# Mutations in a minibinder against an archaeal HicB antitoxin

The target was an archaeal HicB family antitoxin from a type II toxin-antitoxin system, possibly a single domain of it.

Target sequence: MDVISLPIIISREGKWYVASCPALDIATQGATEEEVKENMKDLIKEYLEDPDTPKPDLEKIETTVATVTIKIKDYYGKATSVASA

Starting binder: MLTEEEIKEILEEAAELLREASERKGDSELSPGMYRHLIYKLKVKLGLSEETVREIISSPSNWRDWSKLFIVLKKVEKVKRKQ

This is the structural model for those sequences.
Amino acid sequence: MDVISLPIIISREGKWYVASCPALDIATQGATEEEVKENMKDLIKEYLEDPDTPKPDLEKIETTVATVTIKIKDYYGKATSVASA
Amino acid sequence: MLTEEEIKEILEEAAELLREASERKGDSELSPGMYRHLIYKLKVKLGLSEETVREIISSPSNWRDWSKLFIVLKKVEKVKRKQ
């Protein structure tokens, strides 16, 4: 296998972009969407190059993005940016 | 085999080494989202006490160091699973 695509999740909060890669359970940040993608790609490479990290069978990991609806008054105190888009 | 204190020491030592290797100064602020990812890993994935988590996250570091620390955390998780 020469190339792999890994799903990542990017969230924006103020001036920050934060990316996570669920398959590897790692995260990073950047000032723009392009930058955080580049930072995540670099982090993934570093993760895979490290001989001591667990290397999951990436073909067996299926990533899906979903939403759930919850009542938040008892848990979060006040409404937050749940799925704000 | 690894105790909570041993995990804390491993992570603190790794964070120190990452800071010494970092070429980026002044670009240090860790975003709220990164804090949430880090706290989740420490409290939920590793099962560390709130006091230990607070000690770990109050060490100053830049975001590049914390990003690489997630790699260290994955190695610690692997060892902890073997018990």
């Amino acid at each position: 296998m020469d190339v792999i695509s890994l799903p990542i999740i990017i969230s924006r909060e103020g001036k920050w972009y934060v990316a996570s890669c669920p398959a590897l359970d790692i995260a990073t940040q950047g000032a723009t969407e392009e930058e955080v993608k580049e930072n995540m790609k670099d982090l993934i490479k570093e993760y895979l190059e490290d001989p001591d990290t667990p290397k999951p069978d990436l073909e067996k990991i299926e990533t899906t993005v979903a939403t759930v609806t919850i009542k938040i008054k008892d848990y979060y105190g006040k409404a937050t940016s749940v799925a704000s888009a | 085999m690894l105790t909570e204190e041993e995990i804390k020491e491993i992570l603190e030592e790794a964070a120190e080494l990452l800071r010494e290797a970092s070429e980026r100064k002044g670009d240090s602020e860790l975003s709220p989202g990164m804090y949430r990812h880090l706290i989740y890993k420490l409290k939920v994935k590793l099962g560390l006490s709130e006091e230990t988590v607070r000690e770990i996250i109050s060490s100053p570091s830049n975001w590049r160091d914390w990003s690489k620390l997630f790699i260290v955390l994955k190695k610690v998780e692997k060892v902890k699973r073997k018990q």

All structures and changes in binding described here were computed by a model, not measured.

## Helix 2 and the target's strands

The first design, M34L with L42M and V53A, came out ahead of the start in the prediction and became the incumbent. In binder helix 2, L34 kept the methionine's contacts with target A27, T28 and Q29 but no longer reached V18. The other mutations lay away from the target, and the contacts did not explain the gain.

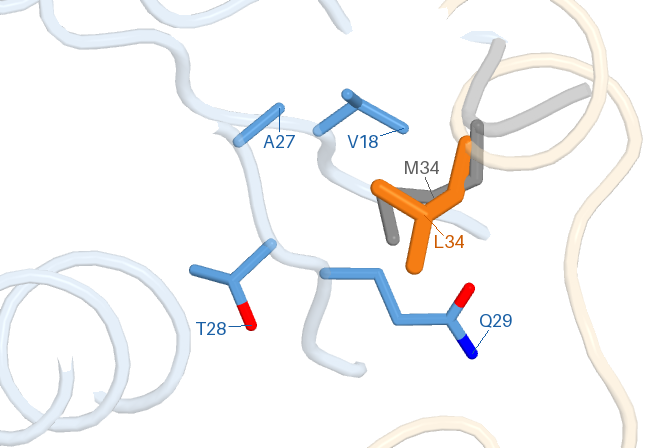
M34L beside target V18, A27, T28 and Q29, with the old side chain gray, the new one orange and target residues blue. Only one of the repeated predictions is pictured each time, with dashes for its possible hydrogen bonds; the text counts only contacts that most of the models share.

I10K, H37M and K68R together came out about level and were not kept. Position 10 stayed off the interface, M37 rested against target A27 as histidine had, and R68 in helix 4 turned a contact with target E46 into a salt bridge. Binder K74 gained a bridge to target D25, while binder W63 left target Q29 and N39, perhaps offsetting these gains.

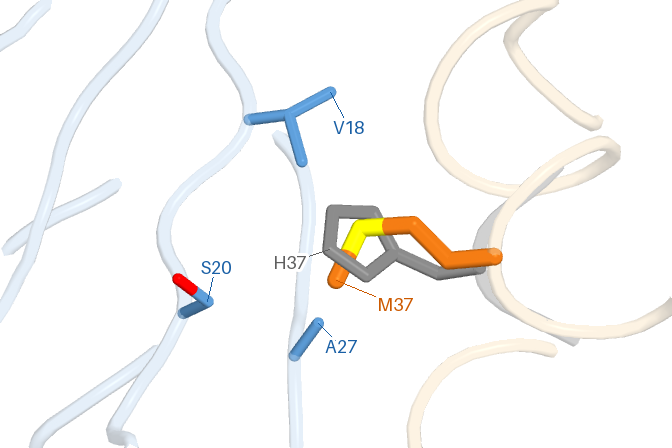
H37M with target V18, S20 and A27.

Combining H37M with L30V and P60L put the design ahead in the prediction, and all three were carried forward. M37 only grazed target V18 and A27, loop residue V30 brushed W16 and Q29, and L60 made no lasting contact. The backbone of binder G33 gained a hydrogen bond to target E13. Since H37M had also appeared in a level design, it could not be credited alone.

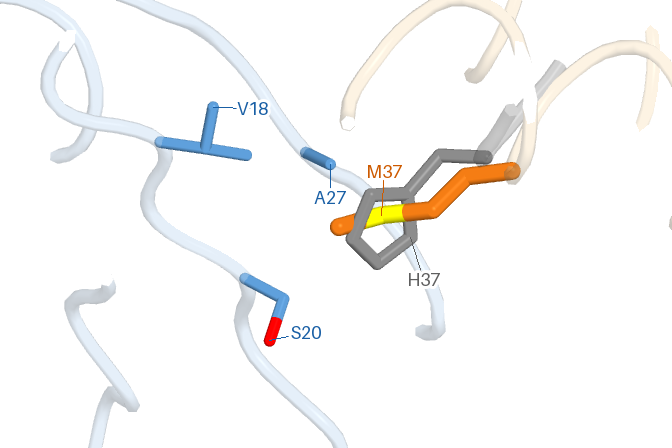
H37M near target V18, S20 and A27.

## Charged contacts and helix 4

E29N, K41N and I71N left the next design far behind, with no reliable predicted placement on the target. Binder E29 and K41 had formed salt bridges with target K15 and D25, while I71 had nestled against L43, E46 and Y47. Asparagine, short and neutral, could replace neither the charges nor the hydrophobic surface.

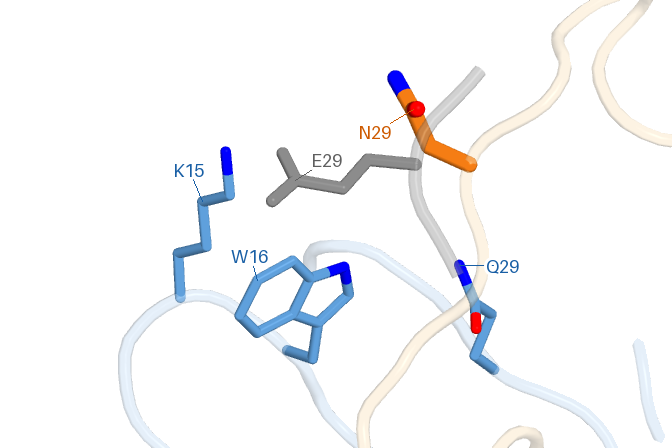
E29N overlaid on the incumbent's pose, with target K15, W16 and Q29.

The pair K75N and K78F also came out far behind, and the model could not confidently dock it. In helix 4, K75 had lain along target D50, D52 and T53, pairing with D50, and K78 had touched P54. Removing positive charge beside this acidic loop was a plausible cause.

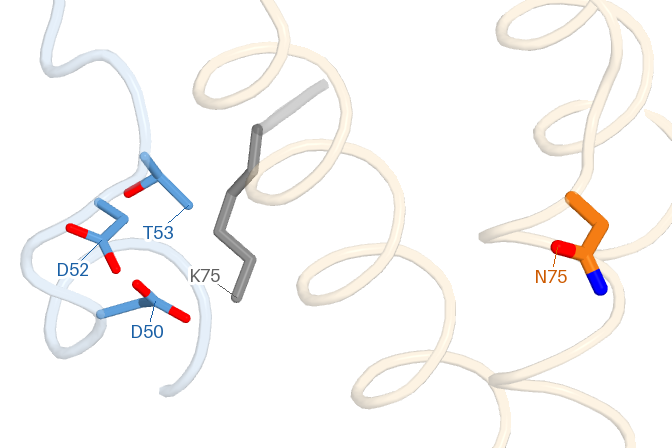
K75N overlaid on the incumbent's pose, with target D50, D52 and T53.

## The binder's loop and helix 2

With E29D, R36I and S67G, the design fell behind the incumbent. The shorter D29 kept its contact with target W16 and its backbone bond to Q29, but lost the bridge to K15. I36 gave up arginine's bridge to target E13, and G67 lacked the hydroxyl that had bonded to T28. Any of these losses could have contributed.

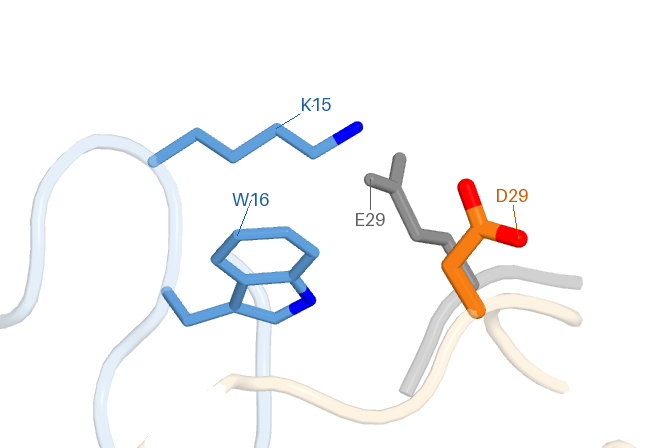
E29D with target K15 and W16.

V30P with K41W came out behind in the prediction. W41 leaned against target D25 but could not pair with its charge as lysine had. Next to P30, binder E29 lost its hold on target K15, W16 and Q29, suggesting that proline may have distorted the loop.

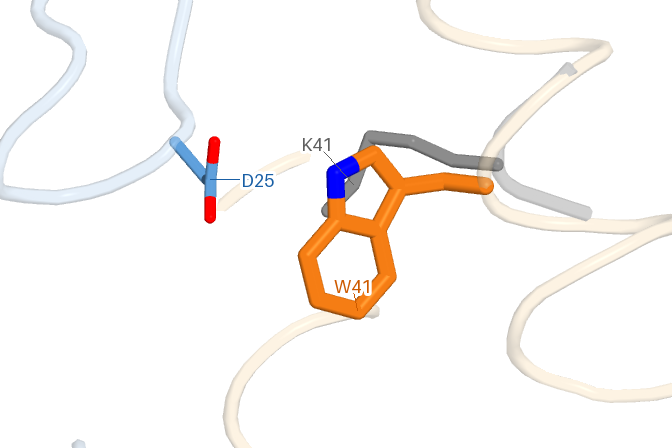
K41W with target D25.

A design carrying P32A and R36K likewise trailed the incumbent. Alanine gave up the proline ring's contact with target W16 and only skimmed E13. K36 kept the positive charge but not the bridge to target E13, which may require arginine's reach and broader charged tip.

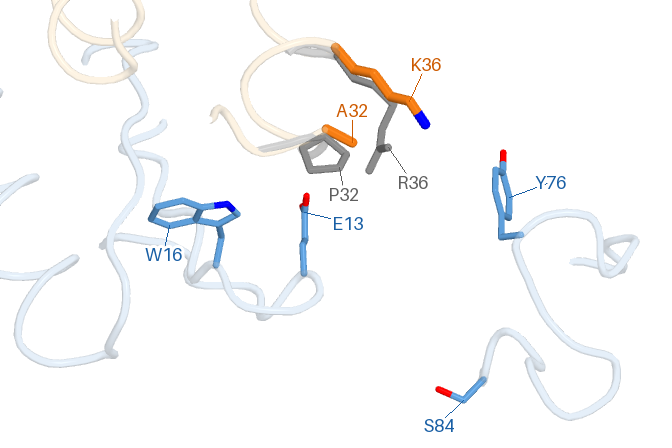
P32A and R36K with target E13, W16, Y76 and S84.

M37K and K78R came out behind as well. K37 met target V18, while R78 stayed against P54 and added a hydrogen bond to the D52 backbone. Binder K74, however, lost contact with target P54. That loss, or a charge beside nonpolar V18, may have outweighed the new bond.

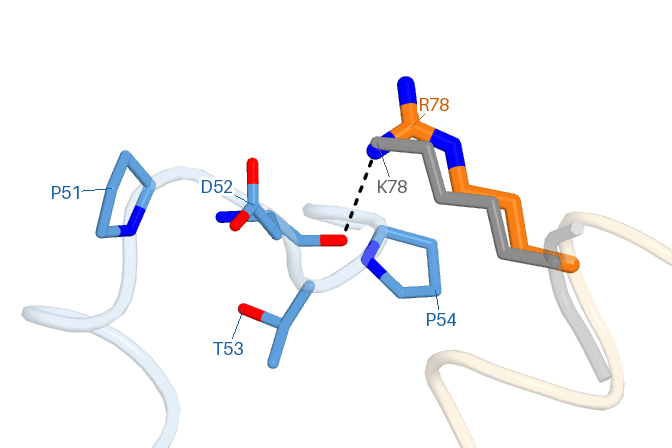
K78R with target P51, D52, T53 and P54.

## Helix 4 and the contacts around target Q29

I71E and K75M put the design far behind, leaving its predicted position uncertain. Glutamate brought negative charge to the site that isoleucine had filled against target L43, E46 and Y47, and methionine could not form lysine's bridge to D50. Both changes probably suited this partly hydrophobic, partly acidic surface poorly.

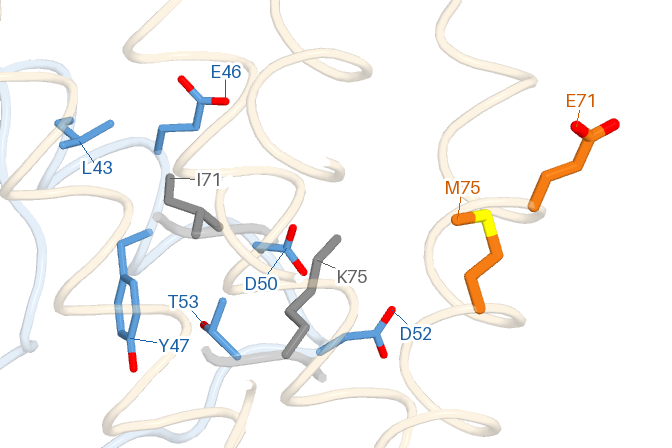
I71E and K75M overlaid on the incumbent's pose, with target L43, E46, Y47, D50, D52 and T53.

Far behind, too, came E29D with S31G and F70L, for which no dependable complex was predicted. Beyond shortening E29, this design removed the S31 hydroxyl that had bonded to target Q29 and the F70 ring that had covered I26 and A27. A more flexible loop and a smaller hydrophobic contact could both have mattered.

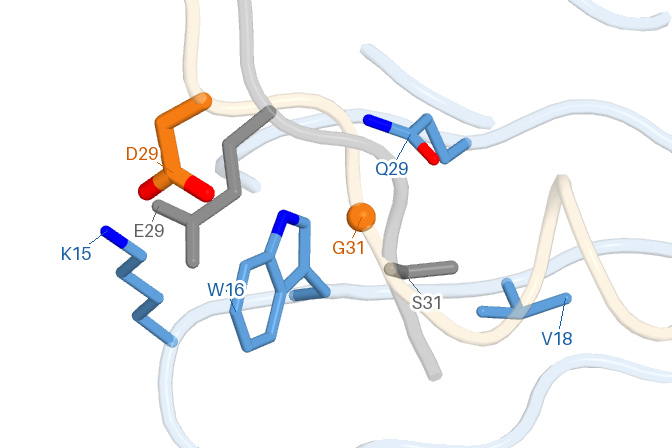
E29D and S31G overlaid on the incumbent's pose, with target K15, W16, V18 and Q29.

S31W and S67M came out far behind in the prediction. W31 spread across target E13, W16, V18 and Q29 and bonded to E13, while M67 stayed against T28 and L43. Yet the serines' side-chain bonds to target Q29 and T28 disappeared, as did binder G33's bond to target E13. Bulk seemed a poor substitute for small, well-placed hydroxyls.

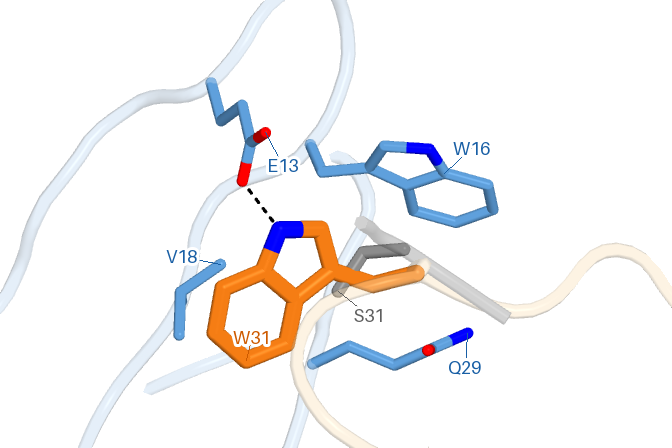
S31W with target E13, W16, V18 and Q29.

The helix 4 mutations I71H, K74H and K78N also finished far behind. Both histidines touched only target Y47, whereas I71 had also reached L43 and E46, and K74 had reached D25 and P54. N78 lost target P54 altogether. The helix apparently needed more hydrophobic surface or longer side chains.

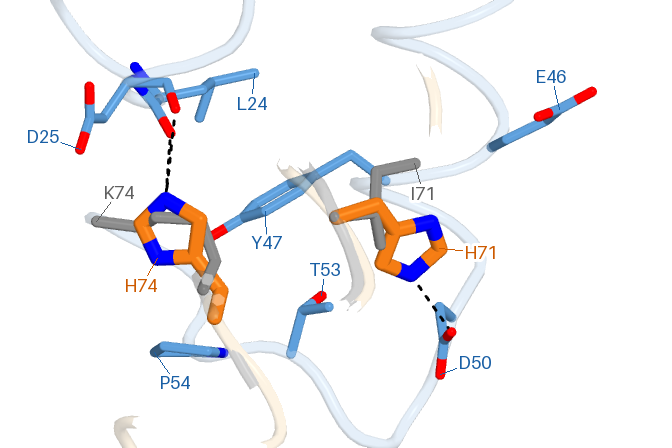
I71H and K74H with target L24, D25, E46, Y47, D50, T53 and P54.

## Around target D25 and E13

K41R, K45E and W63Y fell far behind, without a trustworthy predicted arrangement. R41 retained the charge that had paired with target D25, but E45 placed a like charge near that aspartate. Tyrosine offered a smaller ring where W63 had met target Q29 and N39. Repulsion and reduced packing were both possible causes.

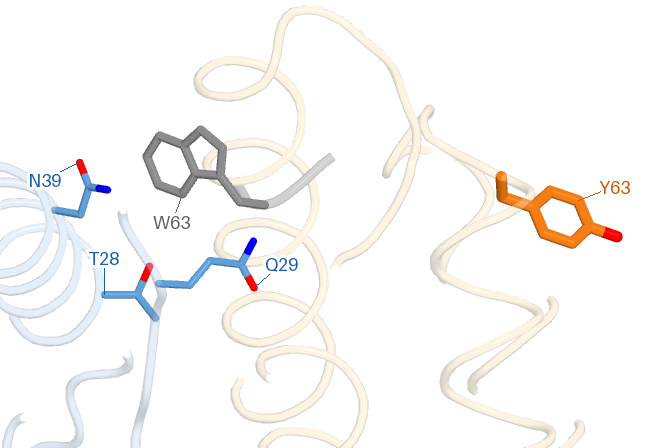
W63Y overlaid on the incumbent's pose, with target T28, Q29 and N39.

Pairing E29M with G33F left the design far behind in the prediction. M29 lost the bridge to target K15 but kept its contacts with W16 and Q29. F33 retained the backbone bond to target E13 and added contacts with S11 and V18. These changes did not readily explain so large a drop.

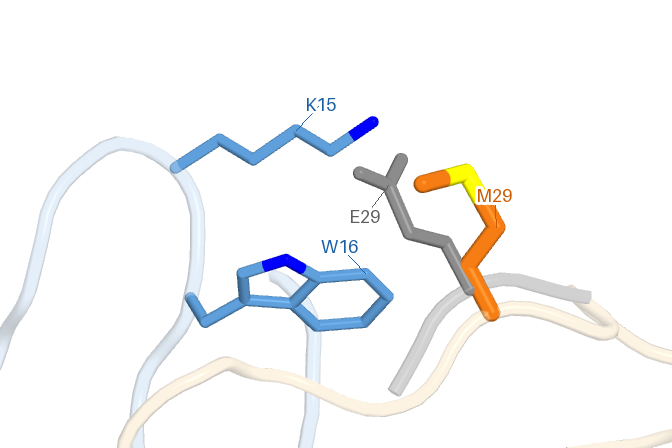
E29M with target K15 and W16.

The binder mutations E13Q and K74R came out ahead and gave the new incumbent. Q13, in helix 1, stayed clear of the target. R74 preserved lysine's contacts with target D25, Y47 and P54 and added a hydrogen bond to the L24 backbone, although binder G33 lost its bond to target E13. Arginine's hydrogen-bonding tip was a plausible source of the gain, but the mutations were not tested separately.

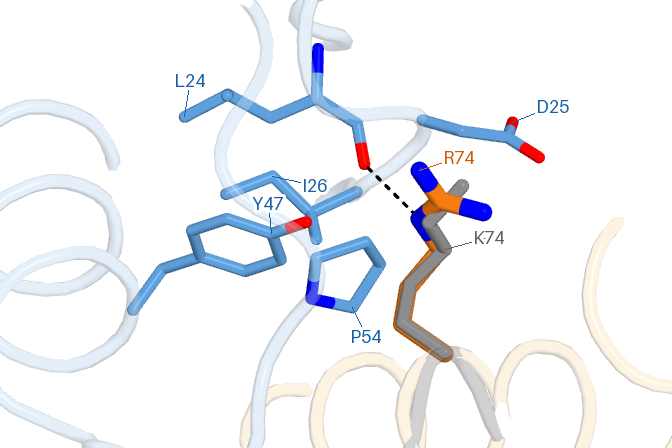
K74R with target L24, D25, I26, Y47 and P54.

## The interface as a whole

The best design carried E13Q, L30V, M34L, H37M, L42M, V53A, P60L and K74R. It came out far ahead of the start in the prediction, with a confidently modelled interface.

Final binder: MLTEEEIKEILEQAAELLREASERKGDSEVSPGLYRMLIYKMKVKLGLSEETAREIISSLSNWRDWSKLFIVLRKVEKVKRKQ

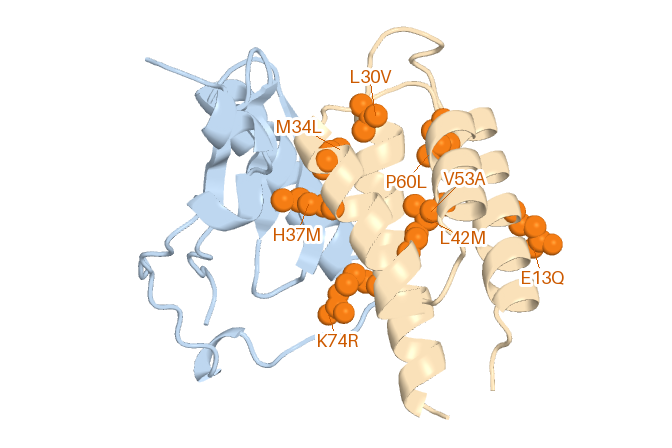
The final complex, with the target pale blue, the binder pale orange and side chains that differ from the start as orange spheres.

Because mutations came in groups, preferences at single positions remained inferences. The predictions favored a hydrophobic center, with binder L34 and M37 against target A27, F70 over I26 and A27, I71 against L43 and Y47, and W63 beside Q29 and N39. Around it they favored long, positively charged side chains: R36 for target E13, K41 and K45 for D25, K75 for D50, and R74 and K78 along P54.

The favored designs also kept the small hydroxyls of binder S31 and S67 for target Q29 and T28, and E29 and P32 against target W16, although the bridge to target K15 was absent from the best design. The predictions argued against polar residues at binder position 71, bulk at 31, 33 and 67, proline at 30, and loss of positive charge facing the target's acidic residues.